# Side-chain swaps in a minibinder for ribosome-binding factor A

The target is ribosome-binding factor A from Elusimicrobiota.

Target sequence: MIDRIKRLEALFLEEISTIISKMISTGSFKGFVTITGVRISKDLRTAQVRYSVFGSVEDRITTQEKLSILRSEIGAMLRHRLHLKRIPSFTFVYDDTPEKASKVETIFSVIEKEKNADK

Starting binder: MVDYTEKELEYGLKLMREFLKVAEERLEKGSDDERITYYNIIKQLGDNISMAIRLLEEEREEDKEKQ

The predicted pose of the binder on its target:
């Protein structure tokens, strides 16, 4: 049972990243998006798709908006590619691991440092 | 194709190259779960880096033609 969920999470990661890559290559997104993880709930009803954006804060905001708009279309493409009647209801969640693990700062990180300095 | 400036492409490329180094380290030294995840991340970064380099070359060729 748990092996099935982990296999489905890996399959979703691969397929969603392929779908997103095609959308980027056709000009549907501005910014460089990486899908960094998929977590599916135990009851298979919900999922979180983690992603990162390599660009400005504006690129991140625009990408978040675009993914929200395209969520239904991405879901339909995922169902079609996997031959599934139903998939978990999923949301896109930003993953700031690259910012935390890298020396590169975002505008968000700079704002956080300025707020802390005022204390 | 989405319209990128040379500066935007250079910045995105810089960020991706820096995280690629981190991702390679985690692939090499990470847990089994991290290795699977970061293998896929590295593949995605490679595709995006290749696209950014191509777009940067195209942007630079356009600038030469305007001169």
């Amino acid at each position: 049972m748990i092996d099935r969920i982990k296999r489905l999470e890996a399959l979703f990661l691969e397929e969603i990243s392929t779908i997103i890559s095609k959308m980027i290559s056709t000009g549907s997104f501005k910014g460089f998006v990486t899908i960094t993880g998929v977590r599916i709930s135990k009851d298979l009803r919900t999922a979180q798709v983690r992603y990162s954006v390599f660009g400005s804060v504006e690129d991140r905001i625009t990408t978040q908006e675009k993914l929200s708009i395209l969520r239904s279309e991405i879901g339909a493409m995922l169902r079609h590619r996997l031959h599934l009647k139903r998939i978990p209801s999923f949301t896109f969640v930003y993953d700031d691991t690259p910012e935390k693990a890298s020396k590169v700062e975002t505008i968000f990180s700079v704002i956080e440092k300025e707020k802390n300095a005022d204390k | 194709m989405v319209d990128y400036t040379e500066k935007e492409l250079e910045y995105g490329l810089k960020l991706m190259r820096e995280f690629l180094k981190v991702a390679e380290e985690r692939l090499e030294k990470g847990s089994d779960d991290e290795r699977i995840t970061y293998y896929n991340i590295i593949k995605q970064l490679g595709d995006n880096i290749s696209m950014a380099i191509r777009l940067l070359e195209e942007e630079r060729e356009e600038d030469k033609e305007k001169q």

All structures and binding effects described here are predictions from computer models, not measurements.

## 1. K7R

The starting binder serves as the template, the best design so far, against which a variant is judged. Its Lys7, in the first helix, has no lasting contact with the target and is swapped for arginine.

Predicted binding is essentially unchanged. Arg7 finds no partner either, so exchanging one positive side chain for another probably matters little here. The template stays.

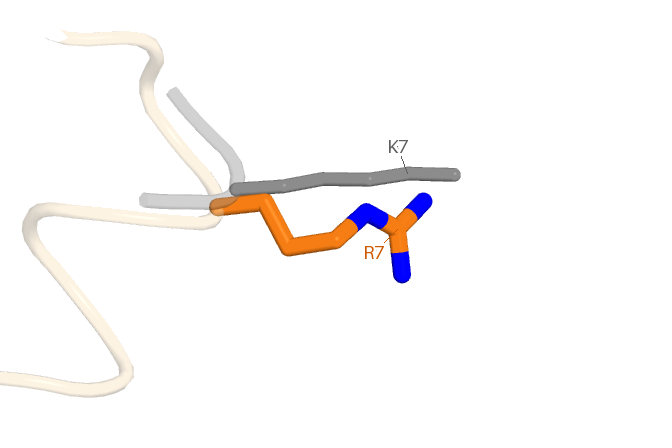
The K7R swap, with the old side chain in gray and the new one in orange; target residues, blue in the close-ups, are too distant to appear here. The close-ups each come from a single predicted structure, whose polar contacts are dashed; some don't hold up in repeat predictions, and the text doesn't count them.

## 2. L15V, E18D, V22L and I41T

In the binder's first helix, Leu15 rests on the target's Phe54 and Gly55, Glu18 grazes Ser102, and Val22 meets Ala101. In the second, Ile41 lies against the target's Thr34 and Thr36.

The four swaps are predicted to destabilize the complex greatly and are discarded. Val15 reaches the target's Phe54 and Pro98, and new hydrogen bonds join Asp18 to the target's Ser102 and Gln44 to its Ser17. However, Leu22 and Thr41 make only glancing contact. Lost nonpolar packing may outweigh the added bonds, though no swap can be singled out.

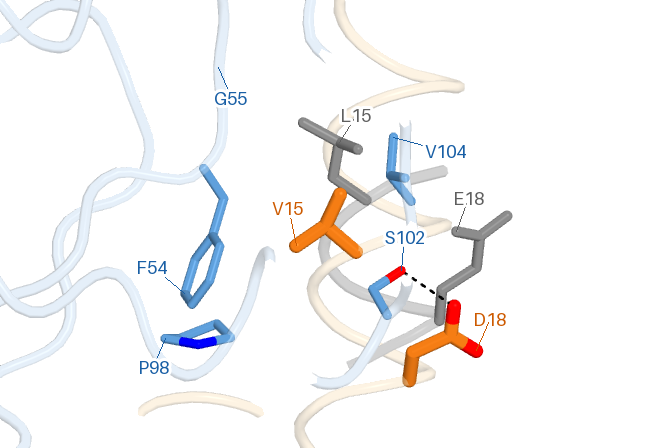
L15V and E18D beside the target's Phe54, Gly55, Pro98 and Ser102.

## 3. G12N, E18N, Y38H and M51I

The binder's Gly12 only brushes the target's Phe32 and Phe54, as Glu18 does Ser102 and Tyr38 does Thr97. Met51 sits against the target's Ile24 and Phe32.

The modelled interaction gets weaker, so the template stands. Asn12 now meets the target's Phe32, Asn18 hydrogen-bonds to the Ser102 backbone, and Ile51 adds Ser25. His38 has no steady partner, and the binder's Gln44 loses its packing against the target's Ile35. With so many gains, the contacts do not readily explain the decline.

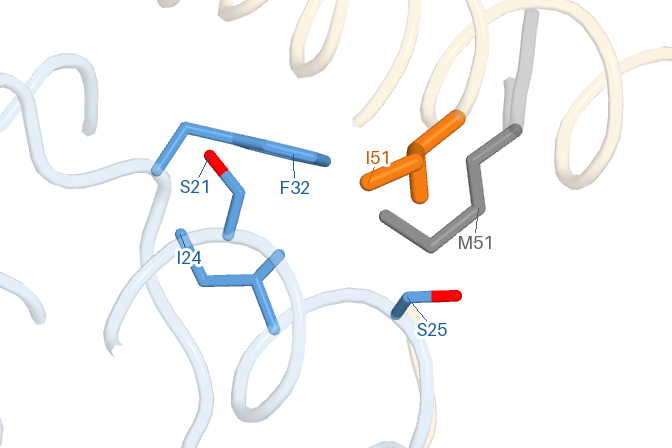
M51I among the target's Ser21, Ile24, Ser25 and Phe32.

## 4. L15W, E18I, V22F and I41L

This variant places hydrophobic replacements at the binder's Leu15 (on the target's Phe54 and Gly55), Glu18 (near Ser102), Val22 (on Ala101) and Ile41 (on Thr34 and Thr36).

The combination is predicted to impair binding severely and is dropped. Trp15 touches the target's Phe54 and Ser102, Ile18 lies against Glu105, and Phe22 stays on Ala101. Leu41 keeps Thr34 but loses Thr36. The large rings may fit poorly, and isoleucine offers a glutamate no polar partner.

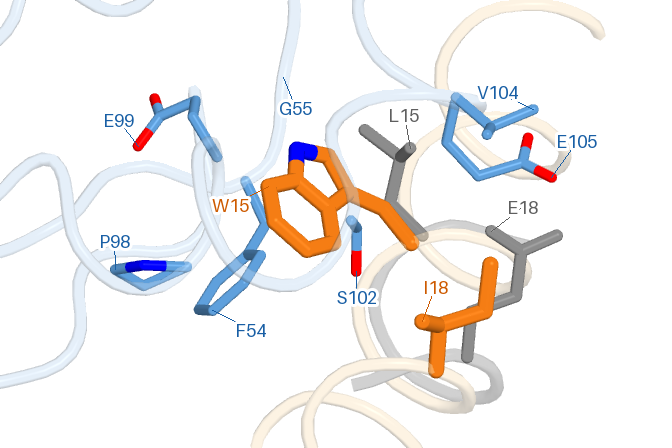
L15W and E18I near the target's Phe54, Gly55, Ser102 and Glu105.

## 5. G12I and M51R

The binder's Gly12, lacking a side chain, scarcely reaches the target's Phe32 and Phe54. Met51, in the second helix, contacts the target's Ile24 and Phe32.

This pair is predicted to stabilize the complex, and the variant becomes the template. Ile12 nestles against the target's Phe32, Phe54 and Gly55, apparently filling a hydrophobic gap. Arg51 preserves methionine's packing and adds a hydrogen bond to the target's Gly31 backbone. Either swap could supply the gain, which comes despite losing the salt bridge between the binder's Glu8 and the target's Lys30.

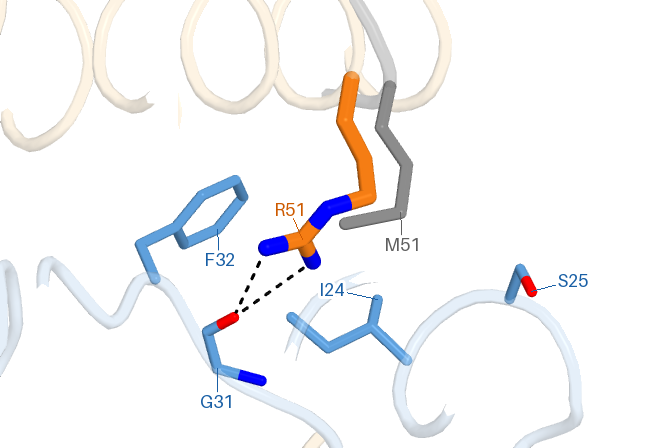
M51R with the target's Ile24, Ser25, Gly31 and Phe32.

## 6. R51S

The binder's new Arg51, which lies along the target's Ile24 and Phe32 and bonds to the Gly31 backbone, is shortened to serine.

Binding is predicted to diminish, and arginine is retained. Ser51 only skims the target's Phe32 and loses the other partners. Hydrogen bonds appear from the binder's Tyr4 and Asn48 to the target's Lys30 backbone and Thr34, but apparently do not compensate. Arginine's reach therefore seems useful in this template.

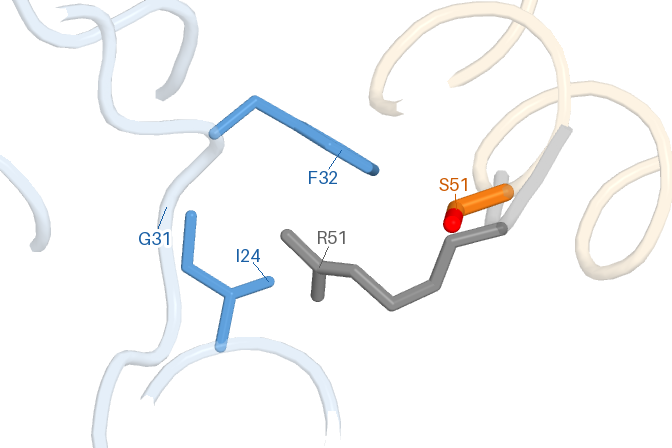
R51S beside the target's Ile24, Gly31 and Phe32.

## 7. Q44E

Gln44, in the binder's second helix, contacts the target's Ser17, Thr34 and Ile35 and hydrogen-bonds to the Ile35 backbone. Glutamate has nearly the same shape but carries a negative charge.

The swap is predicted to destabilize the complex and is not kept. Glu44 retains these contacts and even adds a hydrogen bond to the target's Ser17, so the contacts alone give no explanation. One possibility is the cost of partly burying a charge without a positive partner.

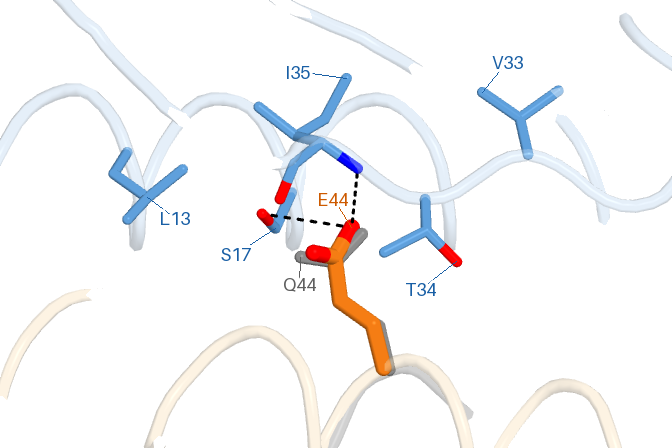
Q44E near the target's Ser17, Thr34 and Ile35.

## 8. K43R

The neighboring binder residue, Lys43, makes only marginal contact with the target's Glu14. It becomes arginine.

The modelled interaction holds roughly steady, and the template keeps lysine. Arg43 approaches the target's Glu14 and Ser17 without engaging either firmly, which probably explains the lack of effect.

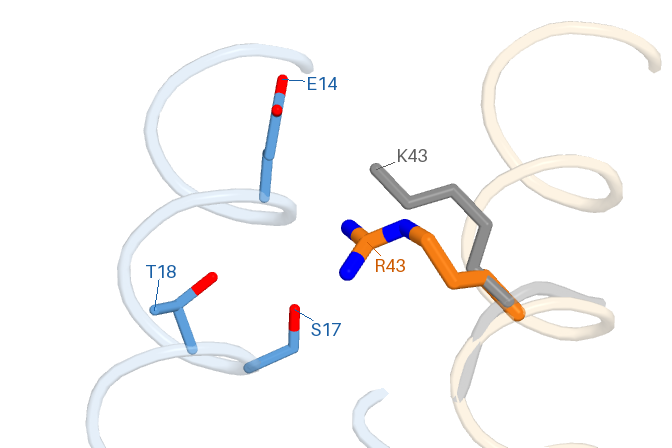
K43R with the target's Glu14, Ser17 and Thr18.

## 9. V2P, E18A, Y39G and R51T

The binder's Val2, in the opening loop, grazes the target's Lys30 and Asp59. Glu18 brushes Ser102, Tyr39 has no regular partner, and Arg51 engages Ile24, Gly31 and Phe32.

Predicted binding comes out about the same, leaving the template in place. Ala18 and Gly39 change little at the interface, while Thr51 keeps only the target's Phe32. Pro2, however, settles against the target's Gly27 and Lys30, and that lysine regains contact with the binder's Tyr4 and its salt bridge to Glu8. These gains may offset the loss of arginine.

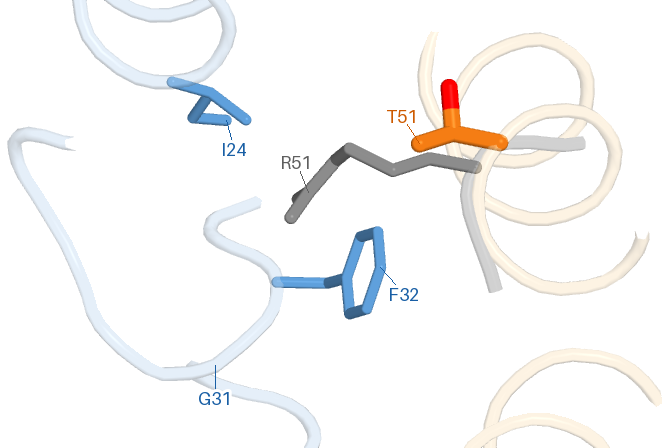
R51T near the target's Ile24, Gly31 and Phe32.

## 10. E18P and N48F

Glu18 lies within the binder's first helix, just within reach of the target's Ser102. Asn48, in the second, touches the target's Phe32 and hydrogen-bonds to the backbone of Val33, in a strand.

The swaps are predicted to impair binding drastically, and neither is adopted. The variant cannot be placed reliably on the target, so its contacts are unknown. Proline tends to disrupt helices, and phenylalanine cannot make asparagine's hydrogen bond; either could be responsible.

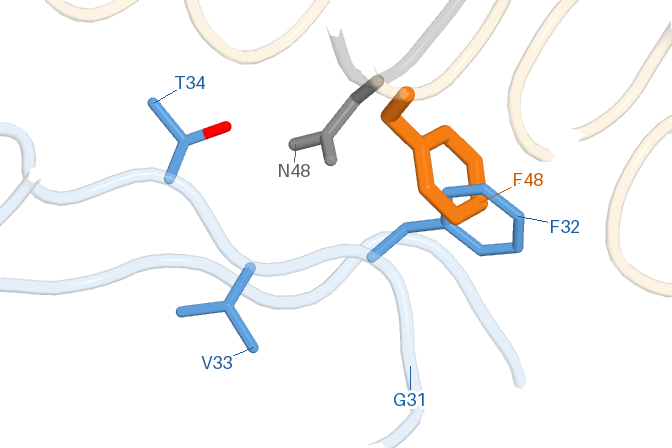
N48F, with the variant laid onto the template's position beside the target's Gly31, Phe32, Val33 and Thr34.

## 11. L9K, L15F, V22I and R51L

The binder's Leu9 rests on the target's Phe32, Leu15 on Phe54 and Val22 on Ala101. Arg51 spans the target's Ile24, Phe32 and Gly31.

Here the modelled interaction gets much weaker, and the variant is set aside. Phe15 adds the target's Pro98 and Ile22 keeps Ala101, but Lys9 loses contact and Leu51 retains only Phe32. The binder's Tyr4 also leaves that ring. Stripping cover from the target's Phe32 is a plausible cause among several.

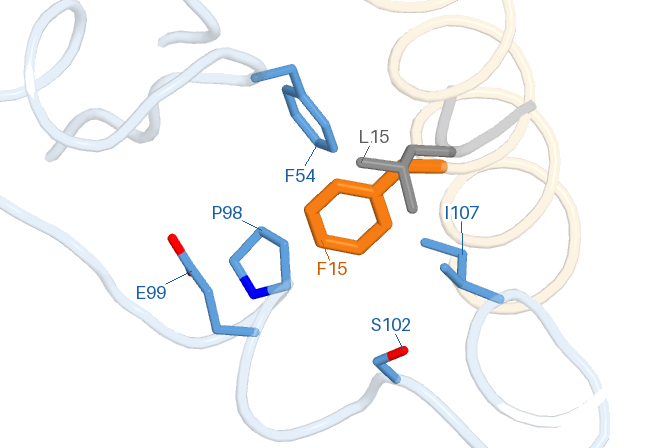
L15F near the target's Phe54, Pro98 and Ser102.

## 12. L9K and I12A

Both of these first-helix binder residues touch the target's Phe32, and Ile12 also meets Phe54 and Gly55.

A large loss of binding is predicted, so both original residues stay. No trustworthy arrangement of the complex emerges. Putting a charge at one position and shrinking the other probably dismantles the hydrophobic patch facing the target's two rings, although the swaps' separate shares are unknown.

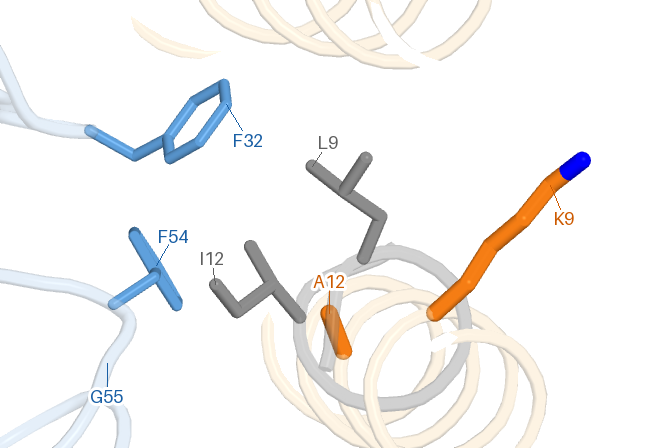
I12A and L9K, with the variant superimposed on the template near the target's Phe32, Phe54 and Gly55.

## 13. N48L

The binder's Asn48, which touches the target's Phe32 and bonds to the Val33 backbone, is now changed alone. Leucine is similar in size but nonpolar.

This single swap is predicted to destabilize the complex profoundly and is rejected. Again the binder has no dependable placement. Leucine would likely cover a backbone polar group while leaving it unpaired. The same reasoning fits N48F, and suggests that the hydrogen bond is an anchor.

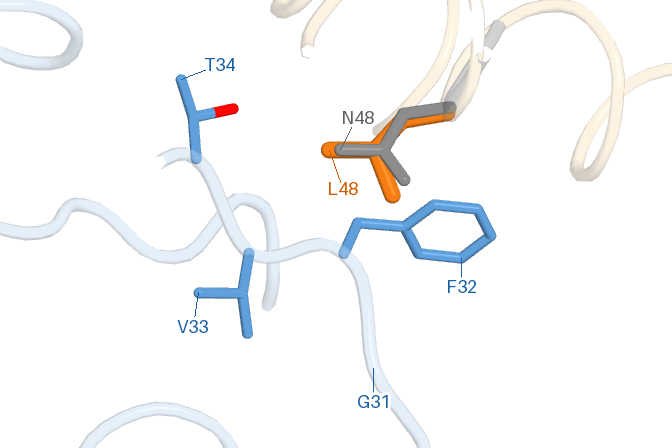
N48L, overlaid on the template's position next to the target's Gly31, Phe32, Val33 and Thr34.

## 14. F19L

Phe19, in the binder's first helix, lies against the target's Phe54 and Pro98. Leucine is also hydrophobic, but smaller.

The change is predicted to diminish binding, so phenylalanine remains. Leu19 keeps the target's Phe54 but loses Pro98, and the binder's Val22 parts from Ala101. A broad, flat ring probably fills this space better than a branched chain.

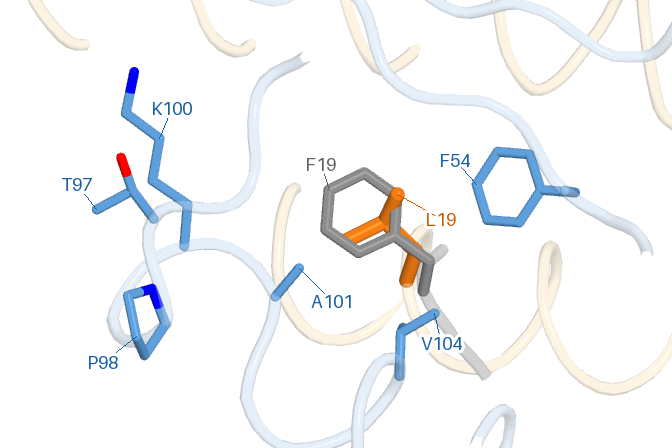
F19L among the target's Phe54, Thr97, Pro98 and Ala101.

## 15. L15A

The binder's Leu15, which contacts the target's Phe54, is trimmed to alanine.

The swap is predicted to boost binding, and this variant takes over as the template. Ala15 keeps the target's Phe54 and gains Ile107 and Phe108, while the binder's Tyr11 and Ile12 both reach Ile111. The small side chain seems to let the target's C-terminal helix close against the binder. That apparently outweighs losing Val22's contact with the target's Ala101 and bringing Glu8 near the target's like-charged Asp118.

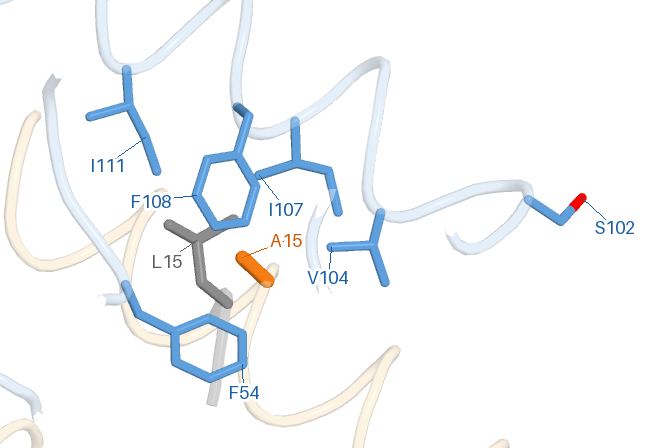
L15A with the target's Phe54, Ile107, Phe108 and Ile111.

## 16. Y11E, K14R, F19L and N48D

In the new template, Tyr11 lies across the target's Ile107, Val110 and Ile111, and Lys14 touches Ile107. Phe19 meets the target's Phe54 and Pro98, while Asn48 contacts Phe32 and bonds to the Val33 backbone.

The modelled interaction becomes far weaker, and nothing is carried forward. Glu11 and Arg14 have no stable partners, and Ile12 loses the target's Ile111, although Leu19 keeps both of phenylalanine's contacts. Asp48 still touches the target's Phe32 but loses the hydrogen bond, perhaps because a carboxylate cannot donate one. Both the helix packing and that bond may contribute.

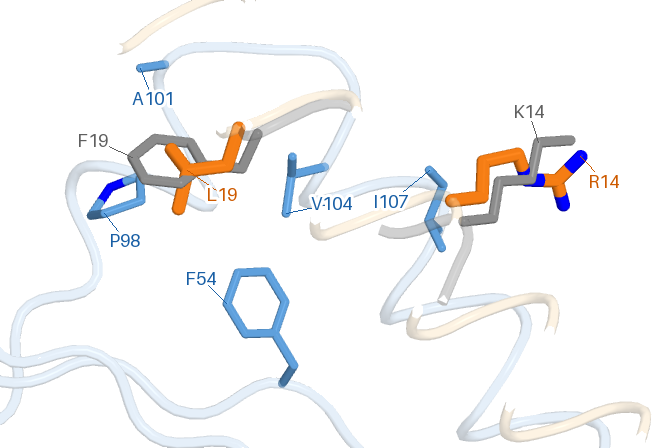
F19L and K14R near the target's Phe54, Pro98 and Ile107.

## 17. Y4F, N40V, K43R and E59R

The binder's Tyr4, in the opening loop, touches the target's Phe32 and Asp59. Asn40 contacts the target's Leu13 and hydrogen-bonds to Ser17, Lys43 grazes Glu14, and Glu59 has no steady partner.

Together the swaps are predicted to improve binding, and all four enter the template. Phe4 adds the target's Lys30, Val40 offers Leu13 a nonpolar neighbor, and Arg59 remains unengaged. Arg43 now forms a salt bridge with the target's Glu14 and bonds to Ser17. Since K43R alone made no difference earlier, removing Asn40 may free that serine for arginine, but no swap is isolated here.

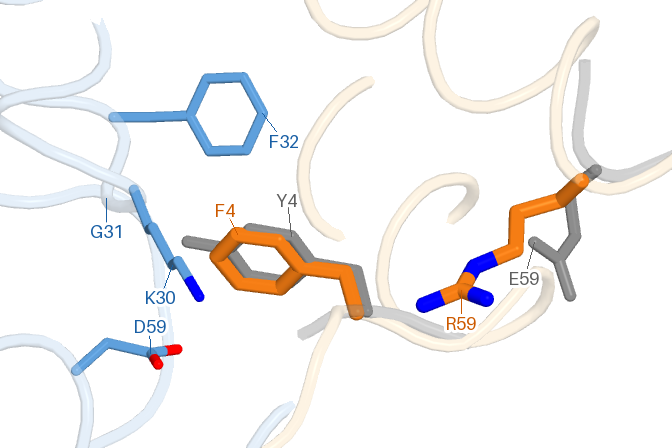
Y4F and E59R, shown with the target's Lys30, Gly31, Phe32 and Asp59.

## 18. D3S, K14A, A15L and T37Q

The binder's Asp3 forms a salt bridge with the target's Lys30. Lys14 touches Ile107, Ala15 fits against Phe54, Ile107 and Phe108, and Thr37 meets Leu13.

No clear change in binding is predicted, so the template is kept. Ser3 and Ala14 lose contact, Leu15 only skims the target's Phe54 and Gly55, and Tyr11 leaves Ile107 and Val110. In exchange, Gln37 bonds to the target's Thr36 backbone, Glu18 meets Ser102, and Phe19 reaches Thr97. Leucine again coincides with less contact along the target's C-terminal helix, but these gains may compensate.

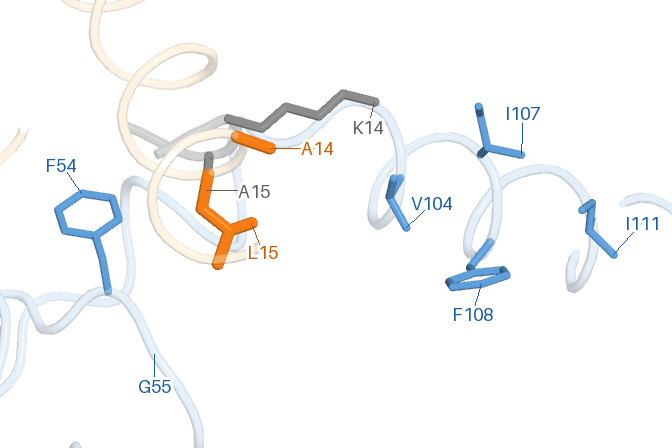
A15L and K14A beside the target's Phe54, Ile107, Phe108 and Ile111.

## 19. Q44V and R51F

The binder's Gln44 contacts the target's Ser17, Thr34 and Ile35, and Arg51 contacts Ile24 and Phe32. Each also bonds to the target's backbone, at Ile35 and Gly31 respectively.

The pair is predicted to diminish binding sharply and is not retained. Val44 reaches only the target's Ser17, while Phe51 touches Ile24, Ser25 and Phe32. Both backbone bonds vanish, as does Arg43's bond to the target's Ser17. Nonpolar packing apparently cannot replace this polar network.

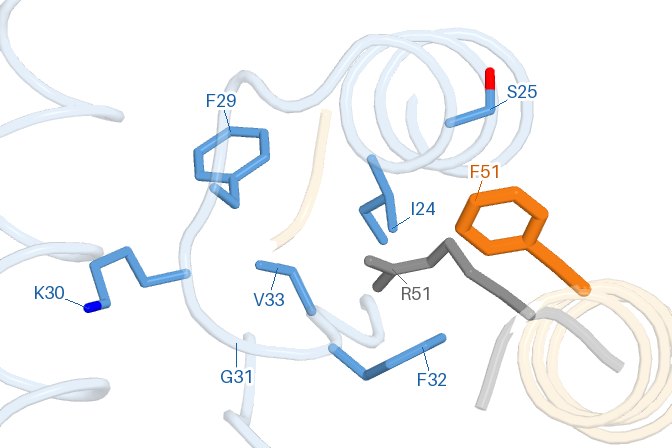
R51F near the target's Ile24, Ser25, Gly31 and Phe32.

## What the target asks of a binder

The best design is variant 17, which carries Y4F, G12I, L15A, N40V, K43R, M51R and E59R. It is predicted to bind far better than the starting binder.

Final binder: MVDFTEKELEYILKAMREFLKVAEERLEKGSDDERITYYVIIRQLGDNISRAIRLLEERREEDKEKQ

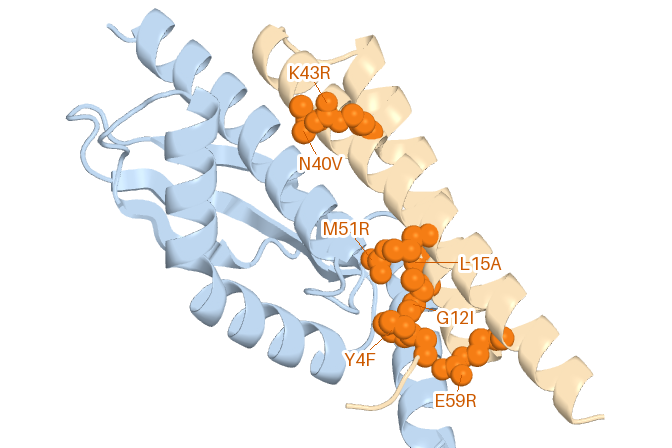
The final complex, with the target in pale blue, the binder in pale orange and side chains that differ from the start as orange spheres.

The predictions favor hydrophobic cover for the target's Phe32 and Phe54, supplied by the binder's Phe4, Leu9, Ile12, Met16, Phe19, Leu45 and Ala52. At position 19, phenylalanine is preferred to leucine. At position 15, alanine appears to make room for the target's C-terminal helix, whose Ile107, Val110 and Ile111 lie against the binder's Tyr11.

They also favor hydrogen bonds to the target's backbone: Asn48 to Val33, the neutral Gln44 to Ile35, and the long Arg51 to Gly31. Asn48 has the strongest support from a single swap. Salt bridges, such as the binder's Arg43 to the target's Glu14 and Asp33 to Lys6, complete the interface, though their individual worth is not established.

The predictions argue against nonpolar residues at binder position 48, a negative charge at 44 and serine at 51. With less certainty, because the swaps came in groups, they also disfavor charges at 9 or 11, large rings at 15, proline at 18 and replacing Ile41.